A phenylalanine on a target helix, set among arginines and other aromatic side chains, marks this site on PhoP, the alkaline phosphatase synthesis transcriptional regulatory protein from Planctomycetaceae. All structures and binding effects here are computed predictions, not measurements.

Target sequence: MNEIHRNRILLVDDDEQVLEPLQIALTNRGYEVLVARDGEQALISSERDDPDLIVLDVVMPKRSGFLVLDRIRKSKFRSPKIIIVTASCEQRYREFAESRGIDDFITKPYDFDLLLTRIDELMSKEHAAH

Starting minibinder: PVEVLERFEEEGLSPEEVRDFYLEYLLMLYFEGSDRALEAYDYLRDNEDLSAEEMQEAFEAFMPNYDAERAEEFLEKFIAQR

Predicted starting complex, target first:
Amino acid sequence: MNEIHRNRILLVDDDEQVLEPLQIALTNRGYEVLVARDGEQALISSERDDPDLIVLDVVMPKRSGFLVLDRIRKSKFRSPKIIIVTASCEQRYREFAESRGIDDFITKPYDFDLLLTRIDELMSKEHAAH
Amino acid sequence: PVEVLERFEEEGLSPEEVRDFYLEYLLMLYFEGSDRALEAYDYLRDNEDLSAEEMQEAFEAFMPNYDAERAEEFLEKFIAQR
Repeated sequence: MNEIHRNRILLVDDDEQVLEPLQIALTNRGYEVLVARDGEQALISSERDDPDLIVLDVVMPKRSGFLVLDRIRKSKFRSPKIIIVTASCEQRYREFAESRGIDDFITKPYDFDLLLTRIDELMSKEHAAH
Repeated sequence: PVEVLERFEEEGLSPEEVRDFYLEYLLMLYFEGSDRALEAYDYLRDNEDLSAEEMQEAFEAFMPNYDAERAEEFLEKFIAQR
């Protein structure tokens, strides 16, 4: 297939009840799925594994996903697509995330199929830039 | 003030860990409505060479009326999770 590997996804969340069904569904769609359960794991995996897309759950009571976002975007090594997931639709959450160059922002509770559709769309969009 | 600096030393927090504490606390204040907190956030994020004391001085310059008791409570939760 084409030389650029467009099928690697990192899921960042400390909640196994969220991670397990997403991992199964994305694997069934043919994606290579990586999991990080805290911000340090996420930063290490982002650099080591070069994911094409990161789903970053910022509603983690002891780990600010927004701080993780800022660090990933400060890195000069990678520019993955990033979907932020949050329990809040606060305008300032969106403003901060957008200032860091996210590709989508999804609030909880979310439609599981909507998230999967957004992931599929972002993973396939490379071709549109001709 | 002084109590936060003493806690950093007692727990042996690295300058990076101290900066993470301030960045998380400032983001919370920004999300609660303080534009000044985002200015402080950007300053601390961009100045990686600051000591813990210098970080506290900068924080206090941006946030002179901060709630010290609340900051101490946030610090204890931060430490418990590290």

That phenylalanine is the target's Phe96. The binder meets it and its neighbours with helices 2 and 3. Swaps always name binder residues, and each trial is compared with the running best, initially the starting design.

Is Glu16→Ser/Tyr30→Leu/Leu38→Met predicted to improve binding, or is it a liability?

Result: A predicted liability. Tyr30, on helix 2, rests against target Arg92 and hydrogen-bonds to it through the backbone; leucine trades both for contact with target Phe96, which may explain the loss. Met38 keeps leucine's contact with Phe96, and position 16 stays off the target.

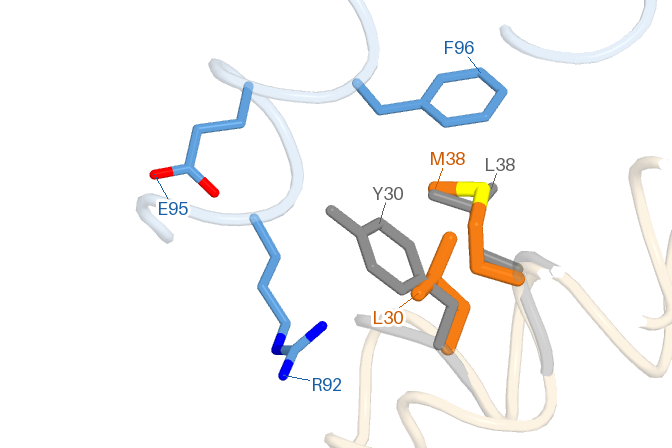
Tyr30→Leu/Leu38→Met beside target Arg92, Glu95 and Phe96, with old side chains gray, new ones orange and target residues blue. In every panel, a dashed line is a polar contact in that particular model; the text follows the consensus of the predictions, so the two can differ.

Phe31→Glu/Arg45→His/Glu48→Arg: good idea or bad idea for modelled binding?

Result: Bad idea; predicted binding drops sharply, and no reliable complex emerges. Phe31, on helix 2, nestles among target Phe66, Arg92, Tyr93 and Phe96, a largely aromatic pocket that probably suits a carboxylate poorly. The other swaps remove salt-bridge partners of target Asp70 and Lys74.

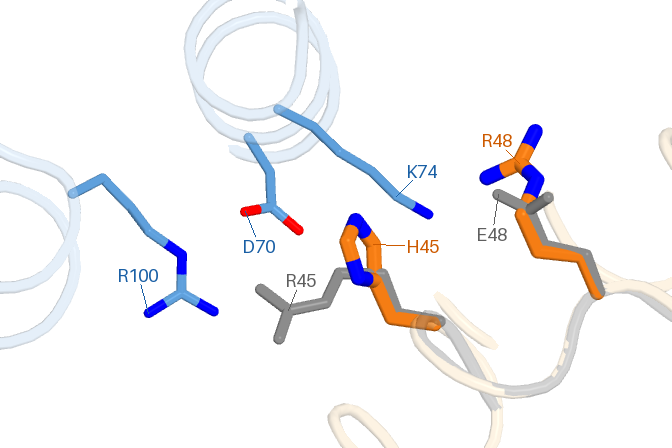
Arg45→His/Glu48→Arg overlaid on the earlier pose, near target Asp70, Lys74 and Arg100.

Is Arg7→Ile/Leu23→Gln/Arg45→Ser a predicted upgrade?

Result: Yes, an upgrade, and all three swaps enter the running best. On helix 2, Gln23 keeps leucine's contact with target Leu67 and adds a hydrogen bond to target Arg71. On helix 3, Ser45 gives up arginine's salt bridge to target Asp70 but removes a positive charge near target Arg100. Either change could help, while position 7 lies outside the interface.

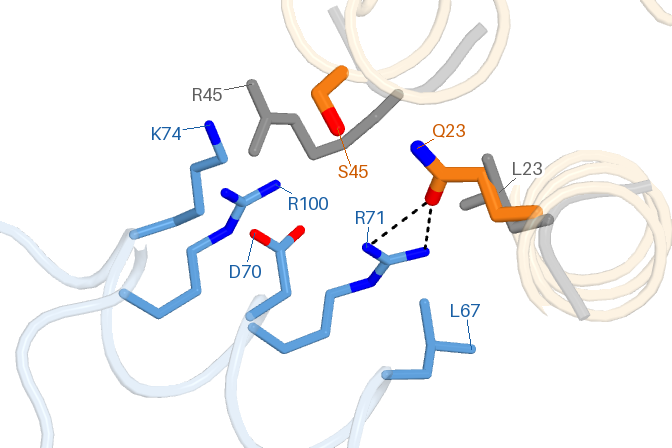
Arg45→Ser/Leu23→Gln with target Leu67, Asp70, Arg71, Lys74 and Arg100.

True or false: Glu48→Pro/Ala68→Glu/Ile79→Val would outperform the running best in predicted binding.

Result: False, the two would roughly tie, so the swaps are dropped. None of these positions holds the target, since loop residue Glu48 has already lost its salt bridge. A new hydrogen bond from binder Ser45 to target Lys74 brings no clear gain.

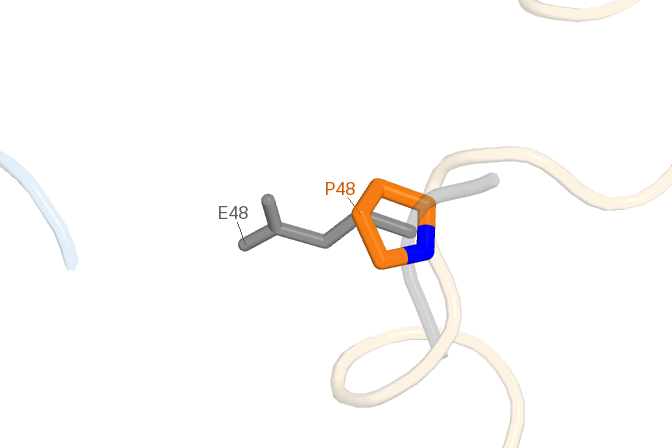
Glu48→Pro, with no target residue close enough to draw.

Is modelled complex formation favoured or disfavoured by Glu24→Arg/Asp35→Asn/Leu38→Glu?

Result: Strongly disfavoured, with no dependable placement of the binder. Glu24 normally hydrogen-bonds to the backbone of target Ser64, Asp35 pairs with target Arg92, and Leu38 covers target Phe96. Reversing one charge, erasing another and putting a third against a ring could each do harm.

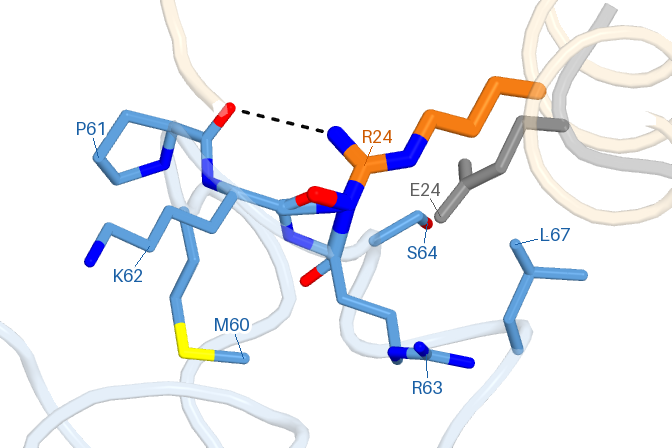
Glu24→Arg beside the target stretch from Met60 to Ser64, and Leu67.

Does Phe31→Arg/Gly33→Arg/Ser45→Tyr improve predicted binding, or is it a liability?

Result: A severe liability in the prediction, which leaves the binding mode unresolved. The ring at 31 is gone, and both new arginines would lie near target Arg92, which loop residue Gly33 hydrogen-bonds through the backbone. Repulsion is plausible, and the effect of Tyr45 cannot be separated.

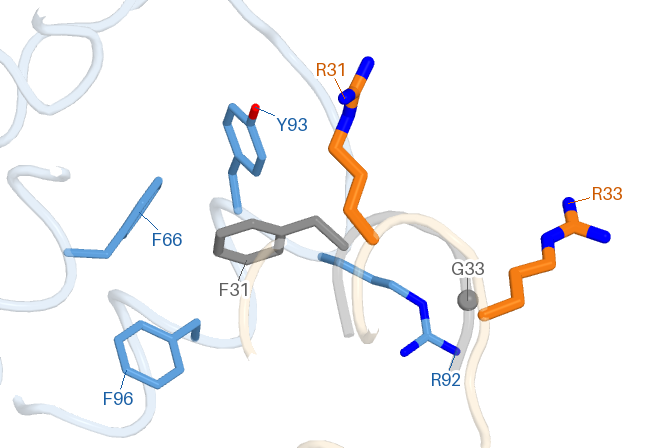
Phe31→Arg/Gly33→Arg overlaid on the earlier pose, with target Phe66, Arg92, Tyr93 and Phe96.

Phe31→Asp/Gly33→Glu/Gln81→Arg: good idea or bad idea for modelled binding?

Result: Bad idea; predicted binding collapses, and the docking is uncertain. Acids might seem to suit target Arg92, but aspartate cannot supply phenylalanine's broad nonpolar face. Arg81, on helix 5, also puts a positive charge where glutamine touches target Lys62.

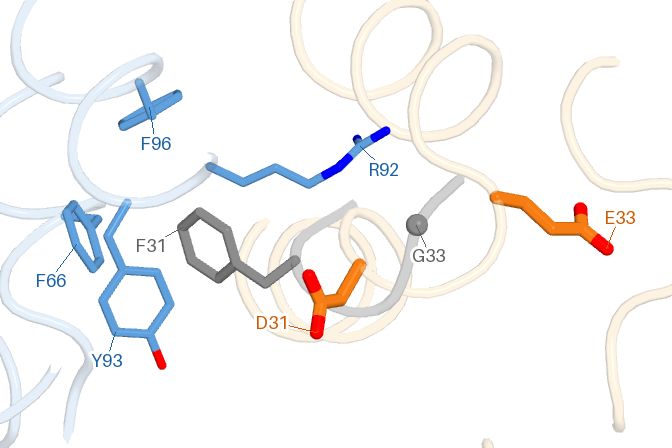
Phe31→Asp/Gly33→Glu overlaid on the earlier pose, with target Phe66, Arg92, Tyr93 and Phe96.

Is Leu27→Val/Tyr30→Leu/Phe31→Tyr a predicted upgrade?

Result: No, a large downgrade. Leu27 spans target Phe66 and Phe96, whereas the shorter valine reaches only Phe66. Tyr31 keeps only target Tyr93 from the pocket, adding a backbone hydrogen bond there, and Leu30 loses the bond to target Arg92. Together the swaps pull helix 2 away from Phe96, the likely cost.

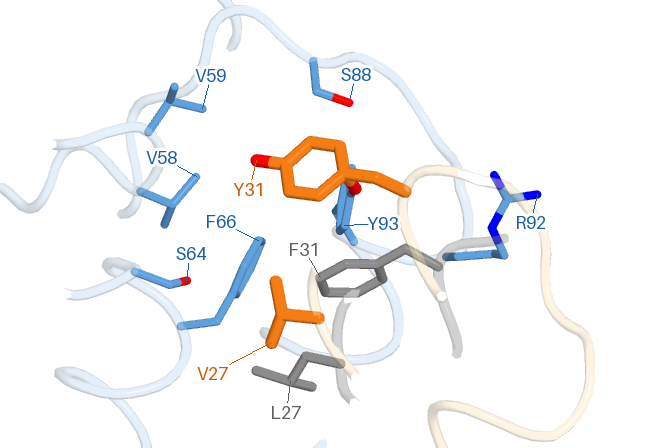
Phe31→Tyr/Leu27→Val with target residues including Phe66, Arg92 and Tyr93.

True or false: Arg19→Gln/Phe31→Lys/Gly33→Ser would outperform the running best in predicted binding.

Result: False, it would underperform. Lys31 lies against target Glu90 and Tyr93 but lets go of both pocket phenylalanines, and Ser33 loses glycine's backbone bond to target Arg92. Position 19 only grazes target Arg71 either way, so the weakened pocket is the likelier cause.

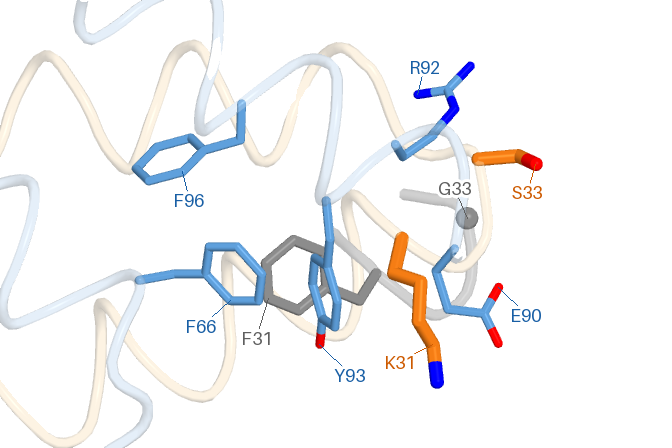
Phe31→Lys/Gly33→Ser with target Phe66, Glu90, Arg92, Tyr93 and Phe96.

Is modelled complex formation favoured or disfavoured by Gln23→Tyr/Ser34→Gln/Leu38→Gly?

Result: Heavily disfavoured. Tyr23 touches target Leu67 but lacks the hydrogen bond to target Arg71, and Gln34 loses a slight contact with target Arg92. Gly38 has no side chain to cover target Phe96 and may loosen helix 3, where binder Tyr41 slips off Leu67.

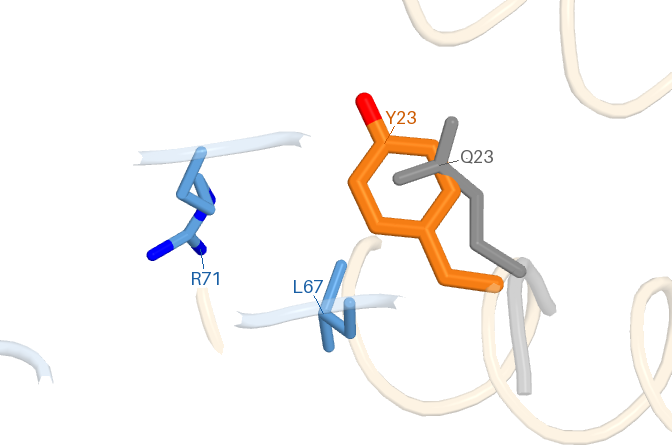
Gln23→Tyr beside target Leu67 and Arg71.

Is Leu13→Met/Tyr22→Ile/Ala68→Glu predicted to improve binding, or is it a liability?

Result: It improves predicted binding, and all three swaps join the running best. These positions, in a loop, helix 2 and helix 5, have no lasting contact with the target before or after. The contacts do not explain the gain, though an effect on the binder's own fold is possible.

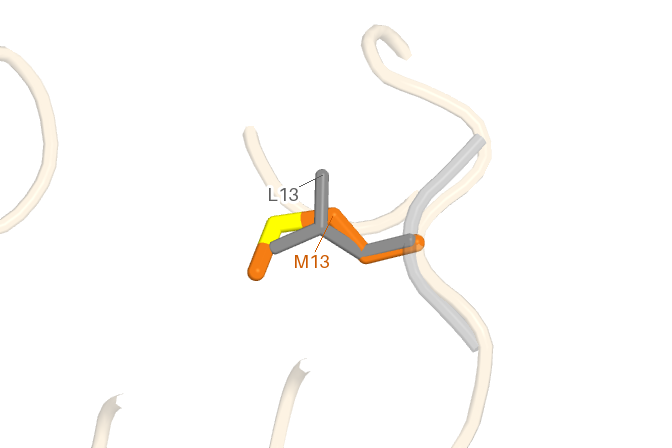
Leu13→Met, with no target residue close enough to draw.

Val2→Ser/Glu57→Ala/Glu73→Arg: good idea or bad idea for modelled binding?

Result: Neither, really. Predicted binding holds steady, and the swaps are left behind. All lie outside the interface. Binder Phe78 loses its contact with target Arg63, which suggests that contact is dispensable.

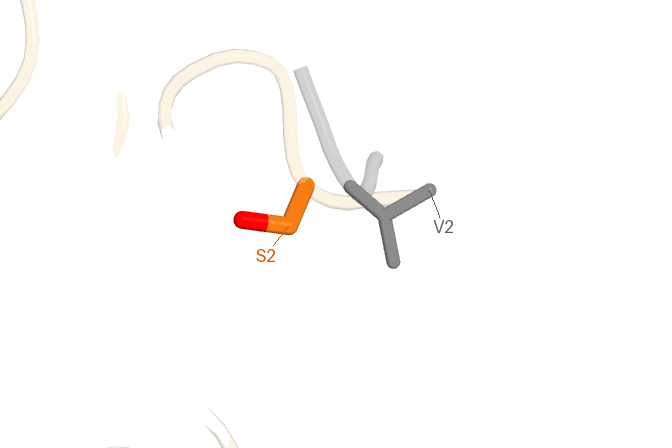
Val2→Ser, with no target residue within drawing range.

Is Phe21→Ala/Arg70→Glu/Ile79→Val a predicted upgrade?

Result: No, more of a sidegrade, and the running best stands. These binder positions, on helices 2 and 5, do not engage the target, which may be why losing a ring and reversing a charge pass unnoticed.

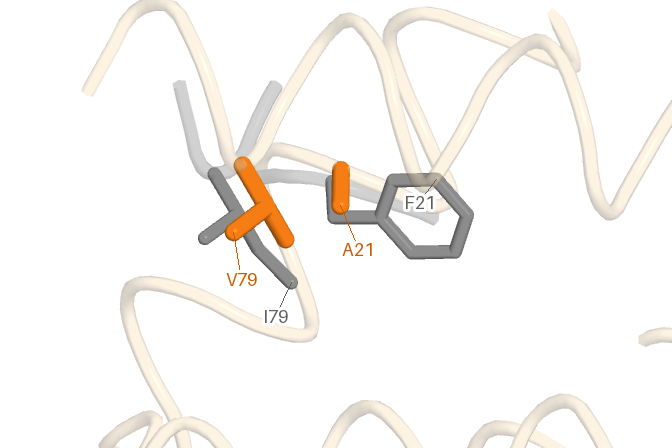
Phe21→Ala/Ile79→Val, with no target residue near enough to show.

True or false: Val4→Ala/Gln56→Met/Glu57→Ala would outperform the running best in predicted binding.

Result: False, it would fall short. None of these residues, on helices 1 and 4, meets the target. Yet binder Asp20 and Phe78 lose their packing against target Arg63, and binder Glu24 loses a hydrogen bond to target Ser64, suggesting an indirect shift along that loop.

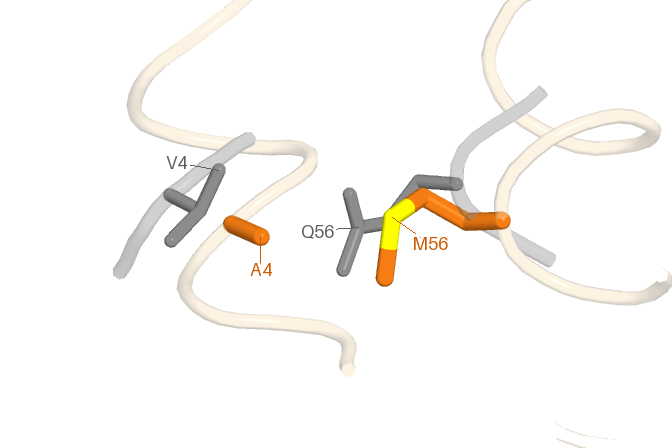
Val4→Ala/Gln56→Met, with no target residue close enough to draw.

Is modelled complex formation favoured or disfavoured by Glu17→Arg/Gly33→Ala/Asp46→Glu?

Result: Disfavoured. Positions 17 and 46 lose glancing contacts with target Arg63 and Lys74, while Ala33, like glycine by now, only brushes target Arg92. Binder Asp20 and Glu24 also lose packing against target Arg63 and Leu67, respectively. A positive charge near Arg63 may be unsettling helix 2.

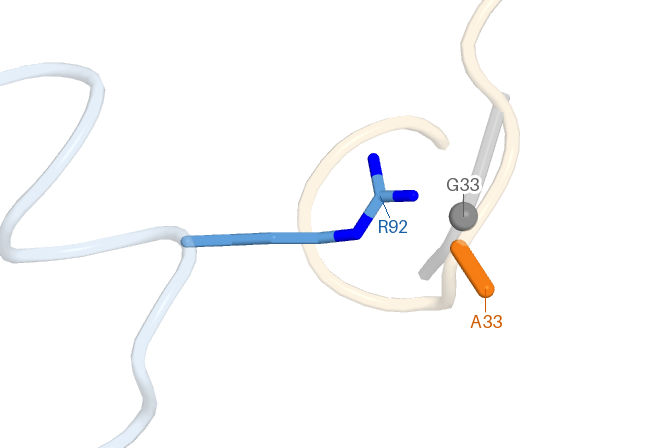
Gly33→Ala beside target Arg92.

Does Arg19→Glu/Glu24→Arg/Asp35→Pro improve predicted binding, or is it a liability?

Result: A major predicted liability, with no trustworthy pose. Arginine cannot accept the hydrogen bonds that Glu24 takes from target Ser64, and proline cannot form Asp35's salt bridge to target Arg92. Both positions also change together in the fifth trial, so neither can be singled out. Arg19 only skims target Arg71.

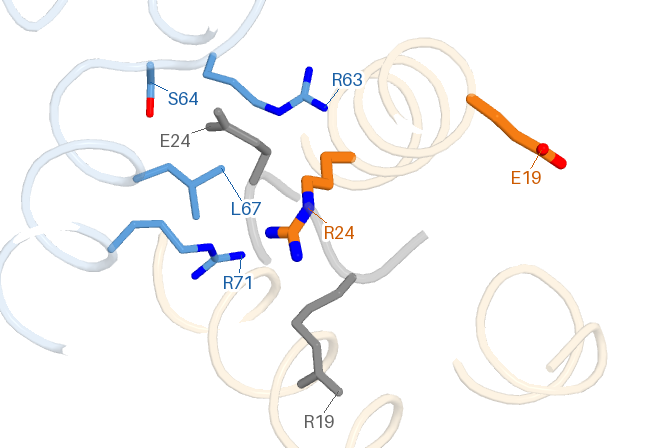
Glu24→Arg/Arg19→Glu overlaid on the earlier pose, with target Arg63, Ser64, Leu67 and Arg71.

Glu17→Gln/Phe31→His/Tyr41→Asp: good idea or bad idea for modelled binding?

Result: Bad idea; predicted binding plunges, and the binder finds no convincing position. Tyr41, on helix 3, lies across target Leu67 and Phe96 and hydrogen-bonds to target Asp70, which aspartate would probably repel. His31 offers the pocket a smaller, more polar ring, while Gln17 alters only a marginal contact.

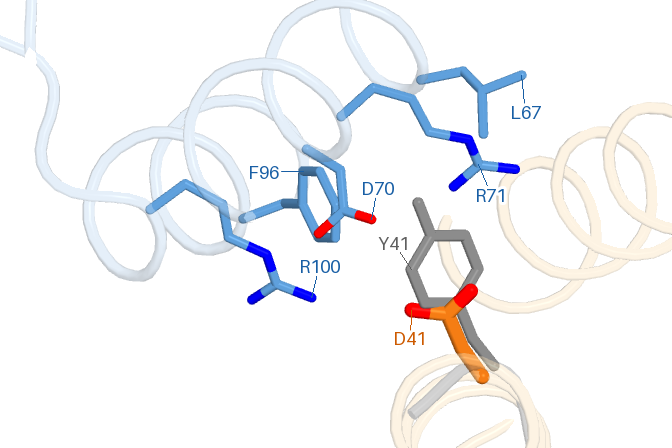
Tyr41→Asp overlaid on the earlier pose, with target Leu67, Asp70, Arg71, Phe96 and Arg100.

Is Glu24→Asp/Tyr30→Met/Phe31→Leu a predicted upgrade?

Result: No, a steep downgrade. Asp24 keeps the charge but loses the hydrogen bonds to target Ser64, apparently for lack of reach. Met30 retains the backbone bond to target Arg92 and leans on target Phe96, but Leu31 touches only target Tyr93. Shape seems to matter alongside charge and hydrophobicity.

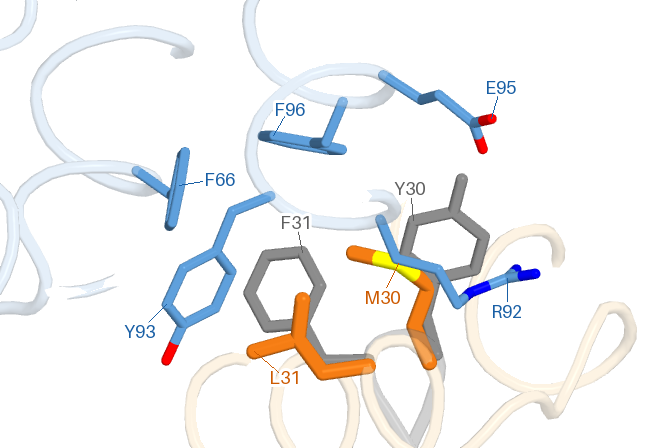
Phe31→Leu/Tyr30→Met with target Phe66, Arg92, Tyr93, Glu95 and Phe96.

The best design overall comes from the eleventh trial and carries Arg7→Ile/Leu13→Met/Tyr22→Ile/Leu23→Gln/Arg45→Ser/Ala68→Glu. It is predicted to bind better than the start, with a confidently modelled interface.

Final sequence: PVEVLEIFEEEGMSPEEVRDFIQEYLLMLYFEGSDRALEAYDYLSDNEDLSAEEMQEAFEAFMPNYDEERAEEFLEKFIAQR

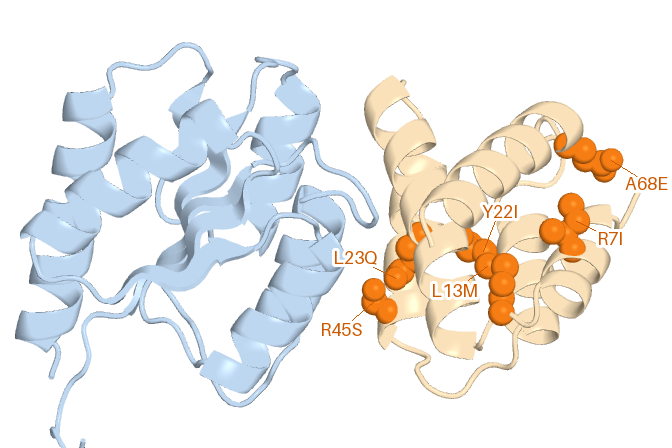
The final complex, with the target pale blue, the binder pale orange and side chains that differ from the start as orange spheres.

For this target, the predictions favour a nonpolar core of binder Leu27, Phe31, Leu38 and Tyr41 around target Phe96, extending to its Phe66, Leu67 and Tyr93. Every trial that replaces Phe31 fares worse, though other swaps always accompany it. Around the core, they favour polar partners of the right length and charge, pairing binder with target: Asp20 with Arg63 and Arg71, Gln23 with Arg71, Glu24 with Ser64, Tyr30 and Asp35 with Arg92, Tyr41 with Asp70, and Asp42 with Arg100. The small, neutral serine at binder position 45 is also part of the favoured set. The predictions argue against charging or shrinking the core, shortening or reversing Glu24, and adding positive charge near the target's arginines. Positions outside the interface are more forgiving, though changes there can still move predicted binding either way.